Stepwise substitutions in a minibinder against an Enterococcus PTS IIA component

The target was the cellobiose-specific IIA component of the Enterococcus PTS system: MENKLVEEDWIIGLILQGGSARSLAMQAIDQASIGQYQQSEALMSQAHEALSIAHDYHSLLTHETIEEAVLPTPLLLMHGQDHLMSAITTIDMADRMILLYRRLDKGGI

The starting design was an 80-residue minibinder: MSSFASRLERLADAGGPDTPDERREYIEALIEVVDEALDSIRFDRGLHEEVAPGNTEAIATLERLDRLLQELRRVLEERL

Structure prediction before any mutation:
């Protein structure tokens, strides 16, 4: 019972931190779009920190699943992993878009 | 995709475009980068809709990125 509750807390943490990382990355894009590159960089740093925390929760779940040969809540775990992957994709795309905004300004076009 | 950052860095390091031909090449390179990003986003969106349609926040995020990239593409095309 207690192990199941701890794993559910880890899945919730994964979902929340993954969602936070995604939201912060989108806010960073918004700041870059208006030329606020210092704020954009700060938001990306926060996004990477949230992603690192999400990775930690995912690592705890992956280690537990392999050793116990038990999946705690298959659909909820899959949902959490999708949030993690979405956050990774969003951060990667945010880096690209911020670079594009910088090149647009720098190139004088 | 792997050359994305390298191409942008190389164009920026050239000191920006000095002639109309260089300016057109610079803008065309940026459009190519946008098109690669759009392709990646649309692929990921299709996958999410097929295998994880319940993650509506991720799908909505990809839709917003698509709109933002299309706007950038339009701006770049107007400058050609």
């Amino acid at each position: 019972m207690e192990n199941k509750l701890v794993e559910e807390d880890w899945i919730i943490g994964l979902i929340l931190q993954g969602g936070s990382a995604r939201s912060l990355a989108m806010q960073a894009i918004d700041q870059a779009s208006i030329g606020q590159y210092q704020q954009s960089e700060a938001l990306m740093s926060q996004a990477h920190e949230a992603l690192s925390i999400a990775h930690d929760y995912h690592s705890l779940l992956t280690h537990e699943t392999i050793e116990e040969a038990v999946l705690p809540t298959p659909l909820l775990l899959m949902h959490g992993q999708d949030h993690l992957m979405s956050a990774i994709t969003t951060i990667d795309m945010a880096d690209r878009m911020i670079l594009l905004y910088r090149r647009l300004d720098k190139g004088g076009i | 995709m792997s050359s994305f950052a390298s191409r942008l860095e190389r164009l920026a390091d050239a000191g920006g475009p000095d002639t109309p031909d260089e300016r057109r090449e610079y803008i065309e390179a940026l459009i190519e980068v946008v098109d690669e990003a759009l392709d990646s986003i649309r692929f990921d969106r299709g996958l999410h809709e097929e295998v994880a349609p319940g993650n509506t926040e991720a799908i909505a995020t990809l839709e917003r990125l698509d709109r933002l990239l299309q706007e950038l593409r339009r701006v770049l095309e107007e400058r050609l």

The site was mostly helical. Target residues Met26, Met93, Met97, Leu99, Leu100 and Leu104 offered a nonpolar surface, flanked by Arg22 and Asp82 on one side and by Arg103 and the terminal loop ending in Ile109 on the other. The binder met it mainly with helices 2 and 3, and with part of helix 1.

Nothing was measured in the laboratory: structures and outcomes alike were computed predictions. Each step was made on, and compared with, the working design, meaning the best design up to that point. All substitutions were in the binder.

Step 1. The bottom line on Glu9→Asp was that predicted binding was unaffected. In helix 1, Glu9 had no stable contact, whereas the shorter Asp formed a salt bridge with target Arg103. Exposed charge pairs compete with water, which may explain why this one added little. The substitution was not kept.

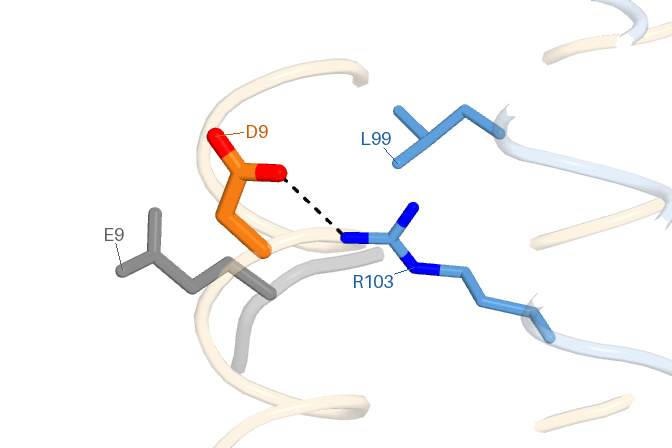
Glu9→Asp beside target Leu99 and Arg103, with the old side chain in gray, the new one in orange and target residues in blue. Throughout, dashed lines are the polar contacts of just the one model drawn; a bond that most other predictions lack is treated as absent in the text.

Step 2. What Gly16→Pro did to modelled binding was essentially nothing. This loop position went from no regular contact to grazing target Gly107. Binder Ala12 and Arg23 gained hydrogen bonds while Tyr26 lost its bond to the backbone of target Arg103, so gains and losses may have cancelled. The starting design was retained.

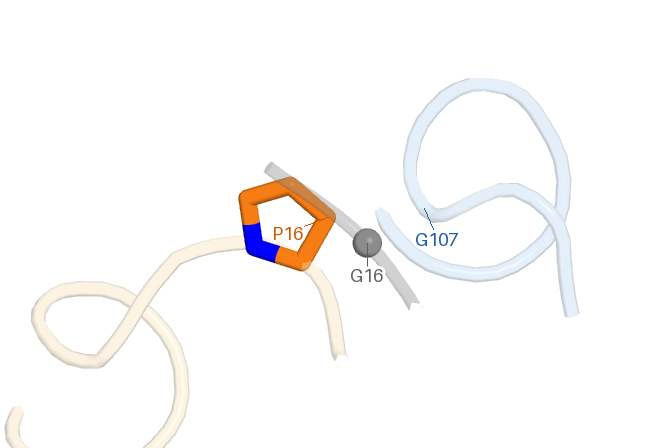
Gly16→Pro with target Gly107.

Step 3. Following Asn55→Asp and Thr61→Val, the target was predicted to be bound far worse. Loop residue Asn55 had hydrogen-bonded to target Asp82, and Thr61 in helix 3 had bonded to target Arg22 while resting against Met26 and Thr90. The variant could not be placed reliably. Setting one carboxylate beside another and removing the threonine hydroxyl were both plausible causes, and the pair was discarded.

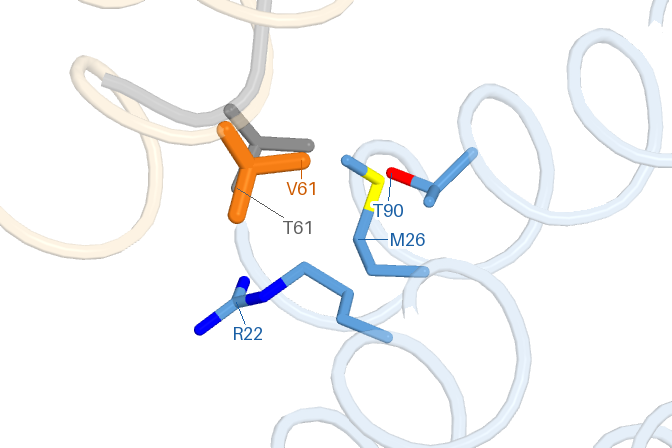
Thr61→Val with target Arg22, Met26 and Thr90.

Step 4. There was reason to expect that Leu30→Gln with Leu65→Asn made binding much weaker. Leu30 in helix 2 had lain against target Leu100, and Leu65 in helix 3 against target Met26 and Met93. No dependable arrangement of the complex emerged. Polar amides probably suited this greasy surface poorly, although the two effects could not be separated. Both leucines stayed.

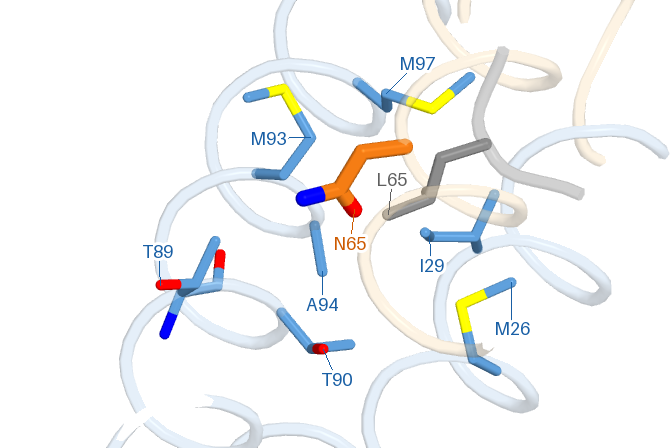
Leu65→Asn, with the variant overlaid on the earlier pose, among target residues including Met26, Met93 and Met97.

Step 5. With Ile41→Gln and Ala52→Val, computed affinity was maintained. Gln41 in helix 2 still leaned on target Met93, and Val52 in the loop made fuller contact with target Asp82 than alanine had. Binder Asp44 gained a hydrogen bond to target Thr89, but Ala37 lost touch with target Met93. The exchange appeared about even and was not adopted.

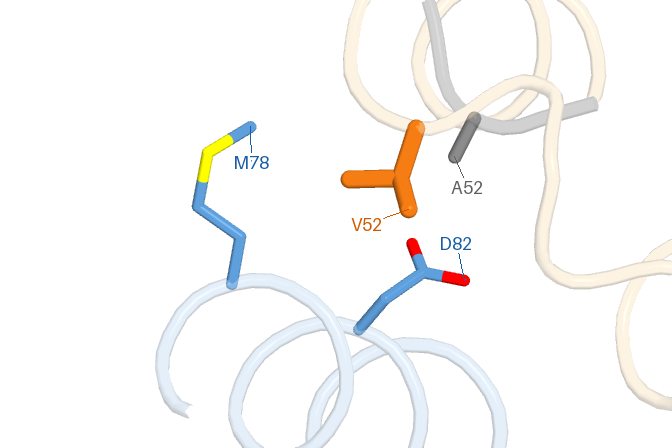
Ala52→Val with target Met78 and Asp82.

Step 6. For Val33→Trp with Asp44→Glu, the bottom line was improved predicted binding. Both lay in helix 2. Val33 had contacted only target Leu100, whereas the broad indole also covered target Arg96. Asp44 had just brushed target Thr89, whereas Glu, one methylene longer, lay against it and formed a hydrogen bond. Binder Val75, Leu76 and Arg79 also gained packing, though Tyr26 lost some contacts. Greater reach at either position could have explained the gain, and this variant became the working design.

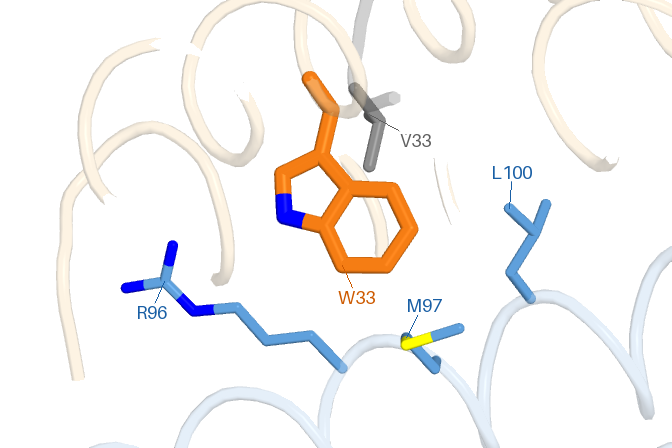
Val33→Trp with target Arg96, Met97 and Leu100.

Step 7. What Arg23→Ser and Arg64→Tyr did to modelled binding was reduce it sharply. Ser23 in helix 2 gave up arginine's hydrogen bond to the backbone of target Ile109. Tyr64 in helix 3 preserved contact with target Met26 but could not replace the salt bridge to target Asp30. Either long, charged side chain may have been important, and both were retained.

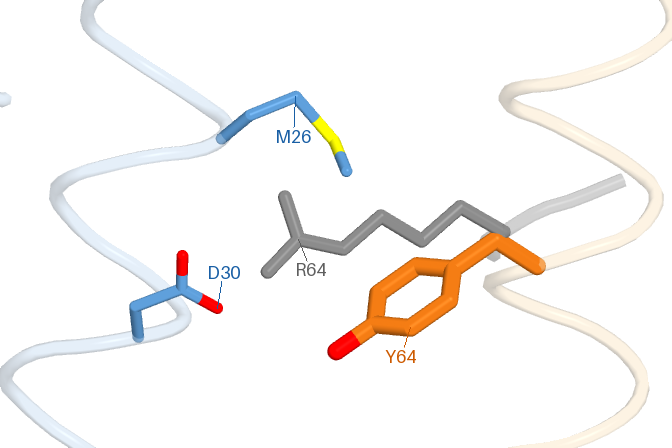
Arg64→Tyr with target Met26 and Asp30.

Step 8. After Tyr26→Phe and Leu30→Lys, the target was expected to be bound far less well than by the working design. In helix 2, Phe26 lay against target Arg103 and Ile109 but lacked the hydroxyl, and the hydrogen bond to Arg103 disappeared. Lys30 still met target Leu100, bringing a charge to a nonpolar contact. Either change could have been costly despite the continued packing, and neither was kept.

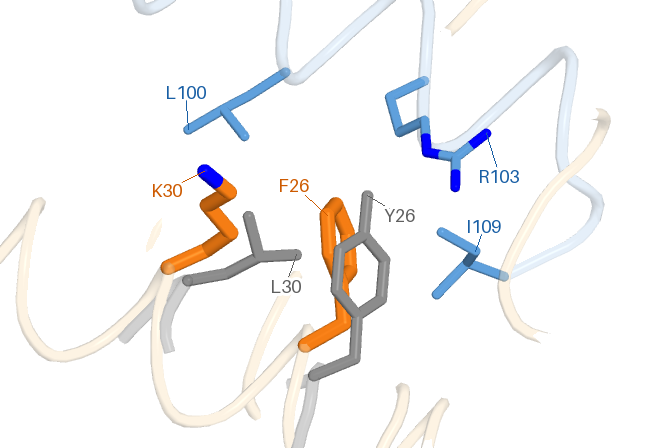
Tyr26→Phe and Leu30→Lys with target Leu100, Arg103 and Ile109.

Step 9. There was reason to expect weaker binding from Glu9→Asp combined with Ala58→Leu. Asp9 again paired with target Arg103, while Leu58 in helix 3 only skimmed target Asp82 and Ser86. Binder His48 lost its hydrogen bond to target Asp82, and Leu76 its contact with target Leu100. As Asp9 had been neutral in the starting design, a bulky leucine beside polar residues was the likelier cause, though it was not tested alone. The pair was dropped.

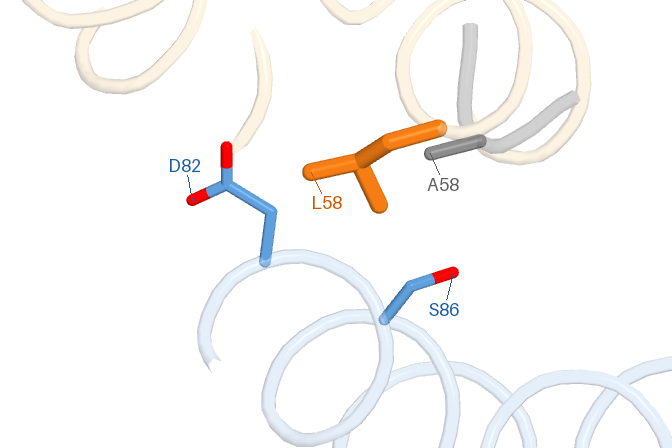
Ala58→Leu with target Asp82 and Ser86.

Step 10. The Ala12→Leu variant's predicted affinity increased. In helix 1, alanine had scarcely reached target Arg103, whereas leucine settled against both Arg103 and Leu99. Binder Leu8 and Pro17 gained contacts with target Arg96 and Ile109, respectively, while helix 3 gave up some packing. The larger side chain probably covered nonpolar surface that alanine had left open. Leu12 joined Trp33 and Glu44 in the working design.

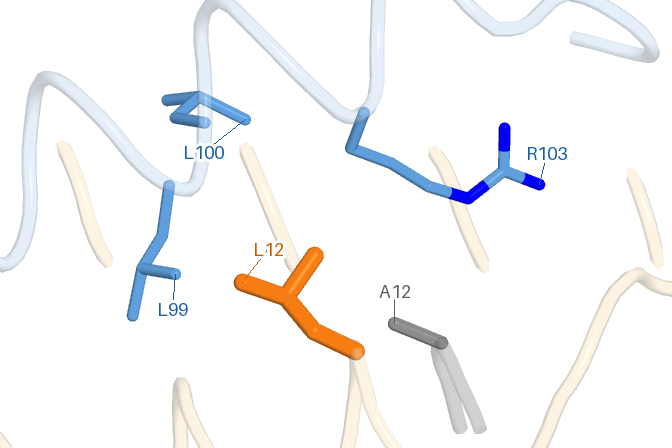
Ala12→Leu with target Leu99, Leu100 and Arg103.

Step 11. The verdict on Glu71→Asp with Arg79→Phe was much poorer predicted binding. In helix 3, Glu71 had made no lasting contact, but Arg79 had rested on target Leu104 and hydrogen-bonded to the backbones of Leu104 and Ile109. The variant had no trustworthy placement. Suspicion fell on phenylalanine, whose side chain cannot donate such bonds, and the pair was rejected.

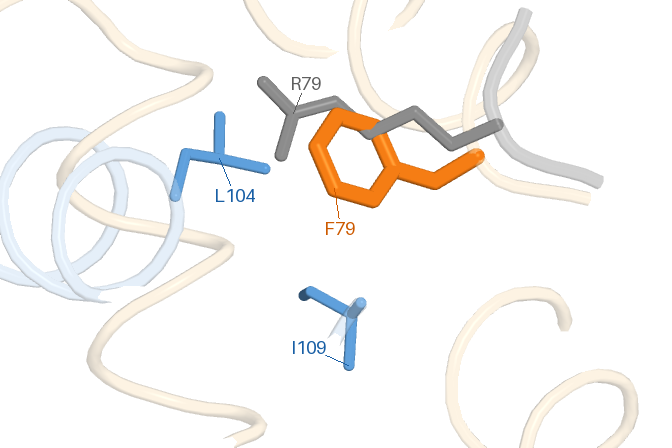
Arg79→Phe, with the variant overlaid on the earlier pose, beside target Leu104 and Ile109.

Step 12. The effect of Phe4→Tyr and Arg64→Ala on computed binding was a large reduction. Phe4 in helix 1 had been in marginal contact with target Met93, and neither new residue engaged the target consistently. Ala64 forfeited both the packing on target Met26 and the salt bridge to Asp30. Together with step 7, this suggested that the bridge mattered, although Arg64 was never changed alone. The working design stood.

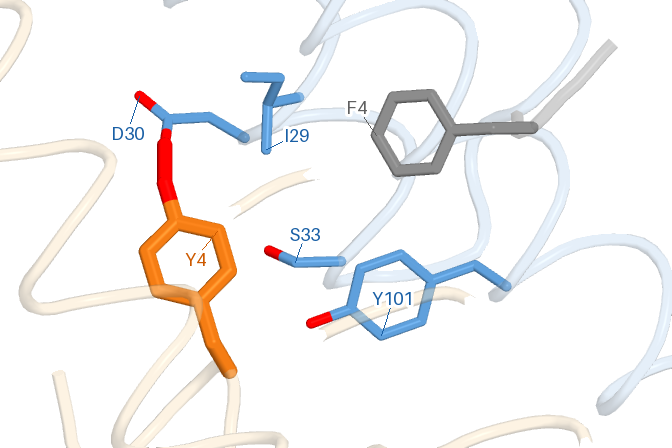
Phe4→Tyr, with the old binder overlaid on the new pose, near target Ile29, Asp30, Ser33 and Tyr101.

Step 13. Following Glu57→Gly, the target was predicted to be bound about as well as before. This helix 3 position lost its salt bridge to target Arg22, and binder Asn55 lost packing against target His79 and Asp82. The bridge therefore seemed dispensable, but with no gain the substitution was not carried forward.

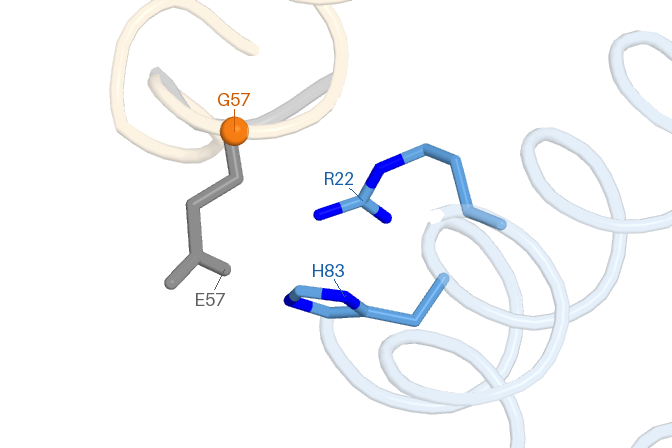
Glu57→Gly with target Arg22 and His83.

Step 14. Gly15→Pro with His48→Phe was expected to make binding neither stronger nor weaker. Loop position 15 had no persistent contact in either form. In helix 2, Phe48 lay against target Asp82 and Ser86, while the hydrogen bonds from binder His48 and Asn55 to Asp82 vanished. Those bonds may have been worth little, or the new packing may have offset them. Neither substitution was adopted.

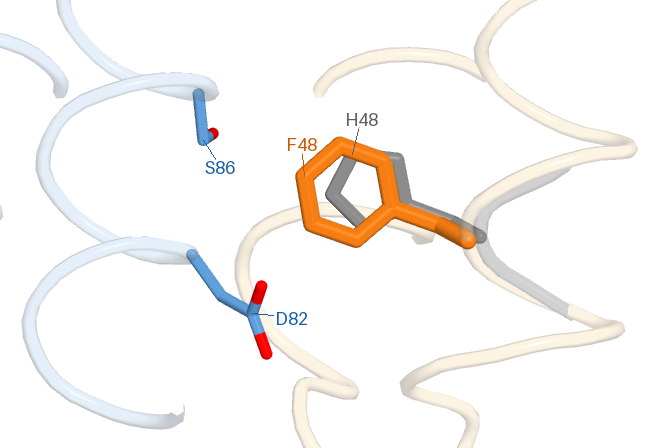
His48→Phe with target Asp82 and Ser86.

Step 15. With Gly16→Pro and His48→Phe, modelled affinity decreased. Phe48 made the same contacts as in step 14. Gly16 had grazed target Arg103, whereas Pro16 pressed on target Gly108, and neighbouring binder Pro17 lost its contact with target Ile109. A stiffer loop may have fitted less well, but Pro16 had been neutral in the starting design, and the contacts did not clearly explain the difference. The variant was set aside.

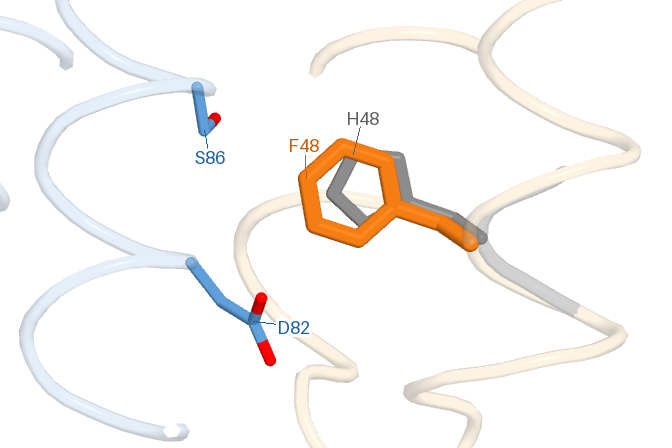
His48→Phe beside target Asp82 and Ser86.

Step 16. The bottom line on Arg79→Phe alone was far poorer predicted binding. As in step 11, the binder could not be positioned with confidence, so this substitution was sufficient without Glu71→Asp. Arginine's hydrogen bonds to the backbones of target Leu104 and Ile109 probably anchored the end of helix 3 in a way that an aromatic ring could not. Arg79 stayed.

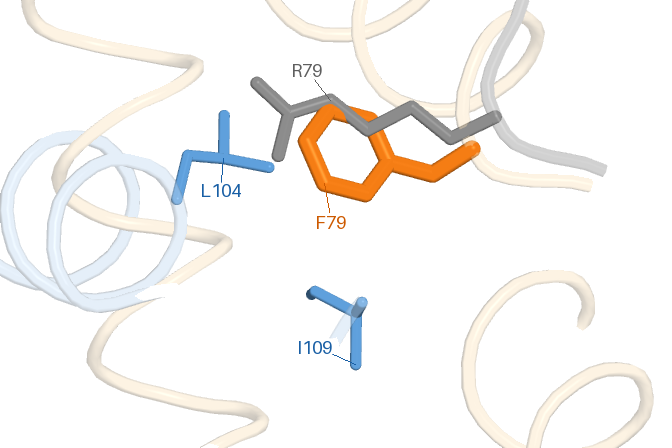
Arg79→Phe with target Leu104 and Ile109, the variant superimposed on the earlier pose.

Step 17. What Leu30→Gly and Glu57→Arg did to predicted binding was reduce it greatly. Gly30 hardly reached target Leu100, and Arg57 put a positive charge close to target Arg22. Binder Tyr26 and Glu44 also lost hydrogen bonds. Since removing the Glu57 bridge had been tolerated in step 13, the likelier causes were charge repulsion, lost leucine packing or glycine's loosening of helix 2. The pair was discarded.

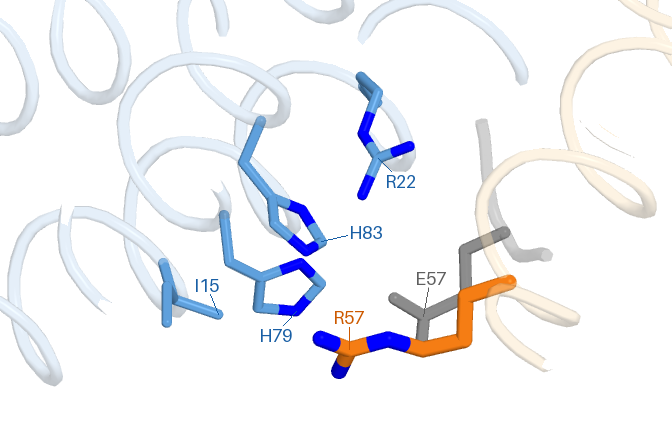
Glu57→Arg with target Ile15, Arg22, His79 and His83.

Step 18. Following His48→Phe alone, the target was expected to be bound about as well as by the working design. The ring again traded a hydrogen bond to target Asp82 for added contact with Ser86, and binder Asn55 let go of Asp82. This suggested that the decline in step 15 had required Pro16, by itself or in combination. His48 was retained.

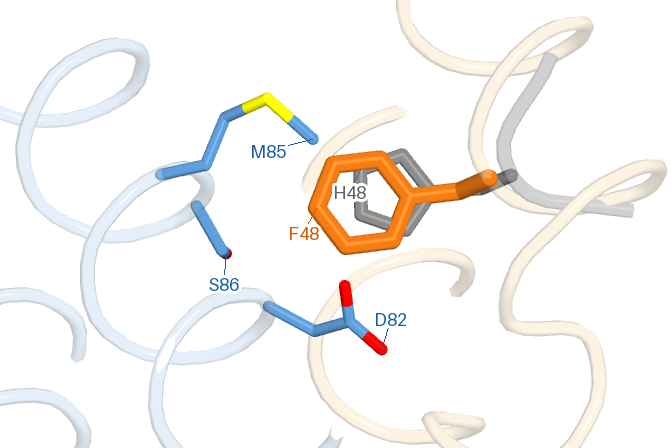
His48→Phe with target Asp82, Met85 and Ser86.

The best design overall came from step 10 and carried Ala12→Leu, Val33→Trp and Asp44→Glu. Its interface was modelled with confidence, and it was predicted to bind far better than the starting design.

Its sequence was: MSSFASRLERLLDAGGPDTPDERREYIEALIEWVDEALDSIRFERGLHEEVAPGNTEAIATLERLDRLLQELRRVLEERL

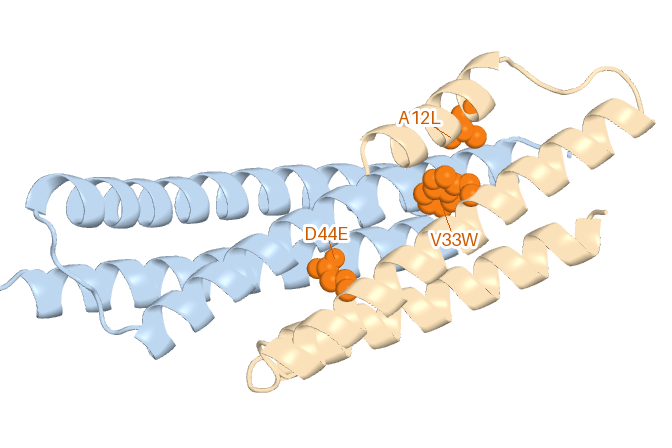
The final complex, with the target in pale blue, the binder in pale orange and the side chains that differ from the start as orange spheres.

Taken together, the predictions favored broad nonpolar coverage of the target's methionines and leucines. That meant leucine at binder position 12 against target Leu99 and Arg103, Leu30 against target Leu100, and Leu65 against target Met26 and Met93. They also favored, as a pair, a large aromatic at position 33 over target Arg96 and Leu100 and a glutamate at position 44 reaching target Thr89.

Among polar contacts, the clearest preference was for binder Arg79 bonding to the target backbone. Paired substitutions gave less direct support for Arg64 opposite target Asp30, Arg23 near target Ile109, and the hydroxyl-bearing Tyr26 and Thr61 beside target Arg103 and Arg22. Binder positions 48 and 57 tolerated phenylalanine and glycine, respectively. Designs fared better in the predictions when they kept the arginine anchors, avoided polar residues or glycine in place of the central leucines, and placed no like charge beside target Arg22 or Asp82.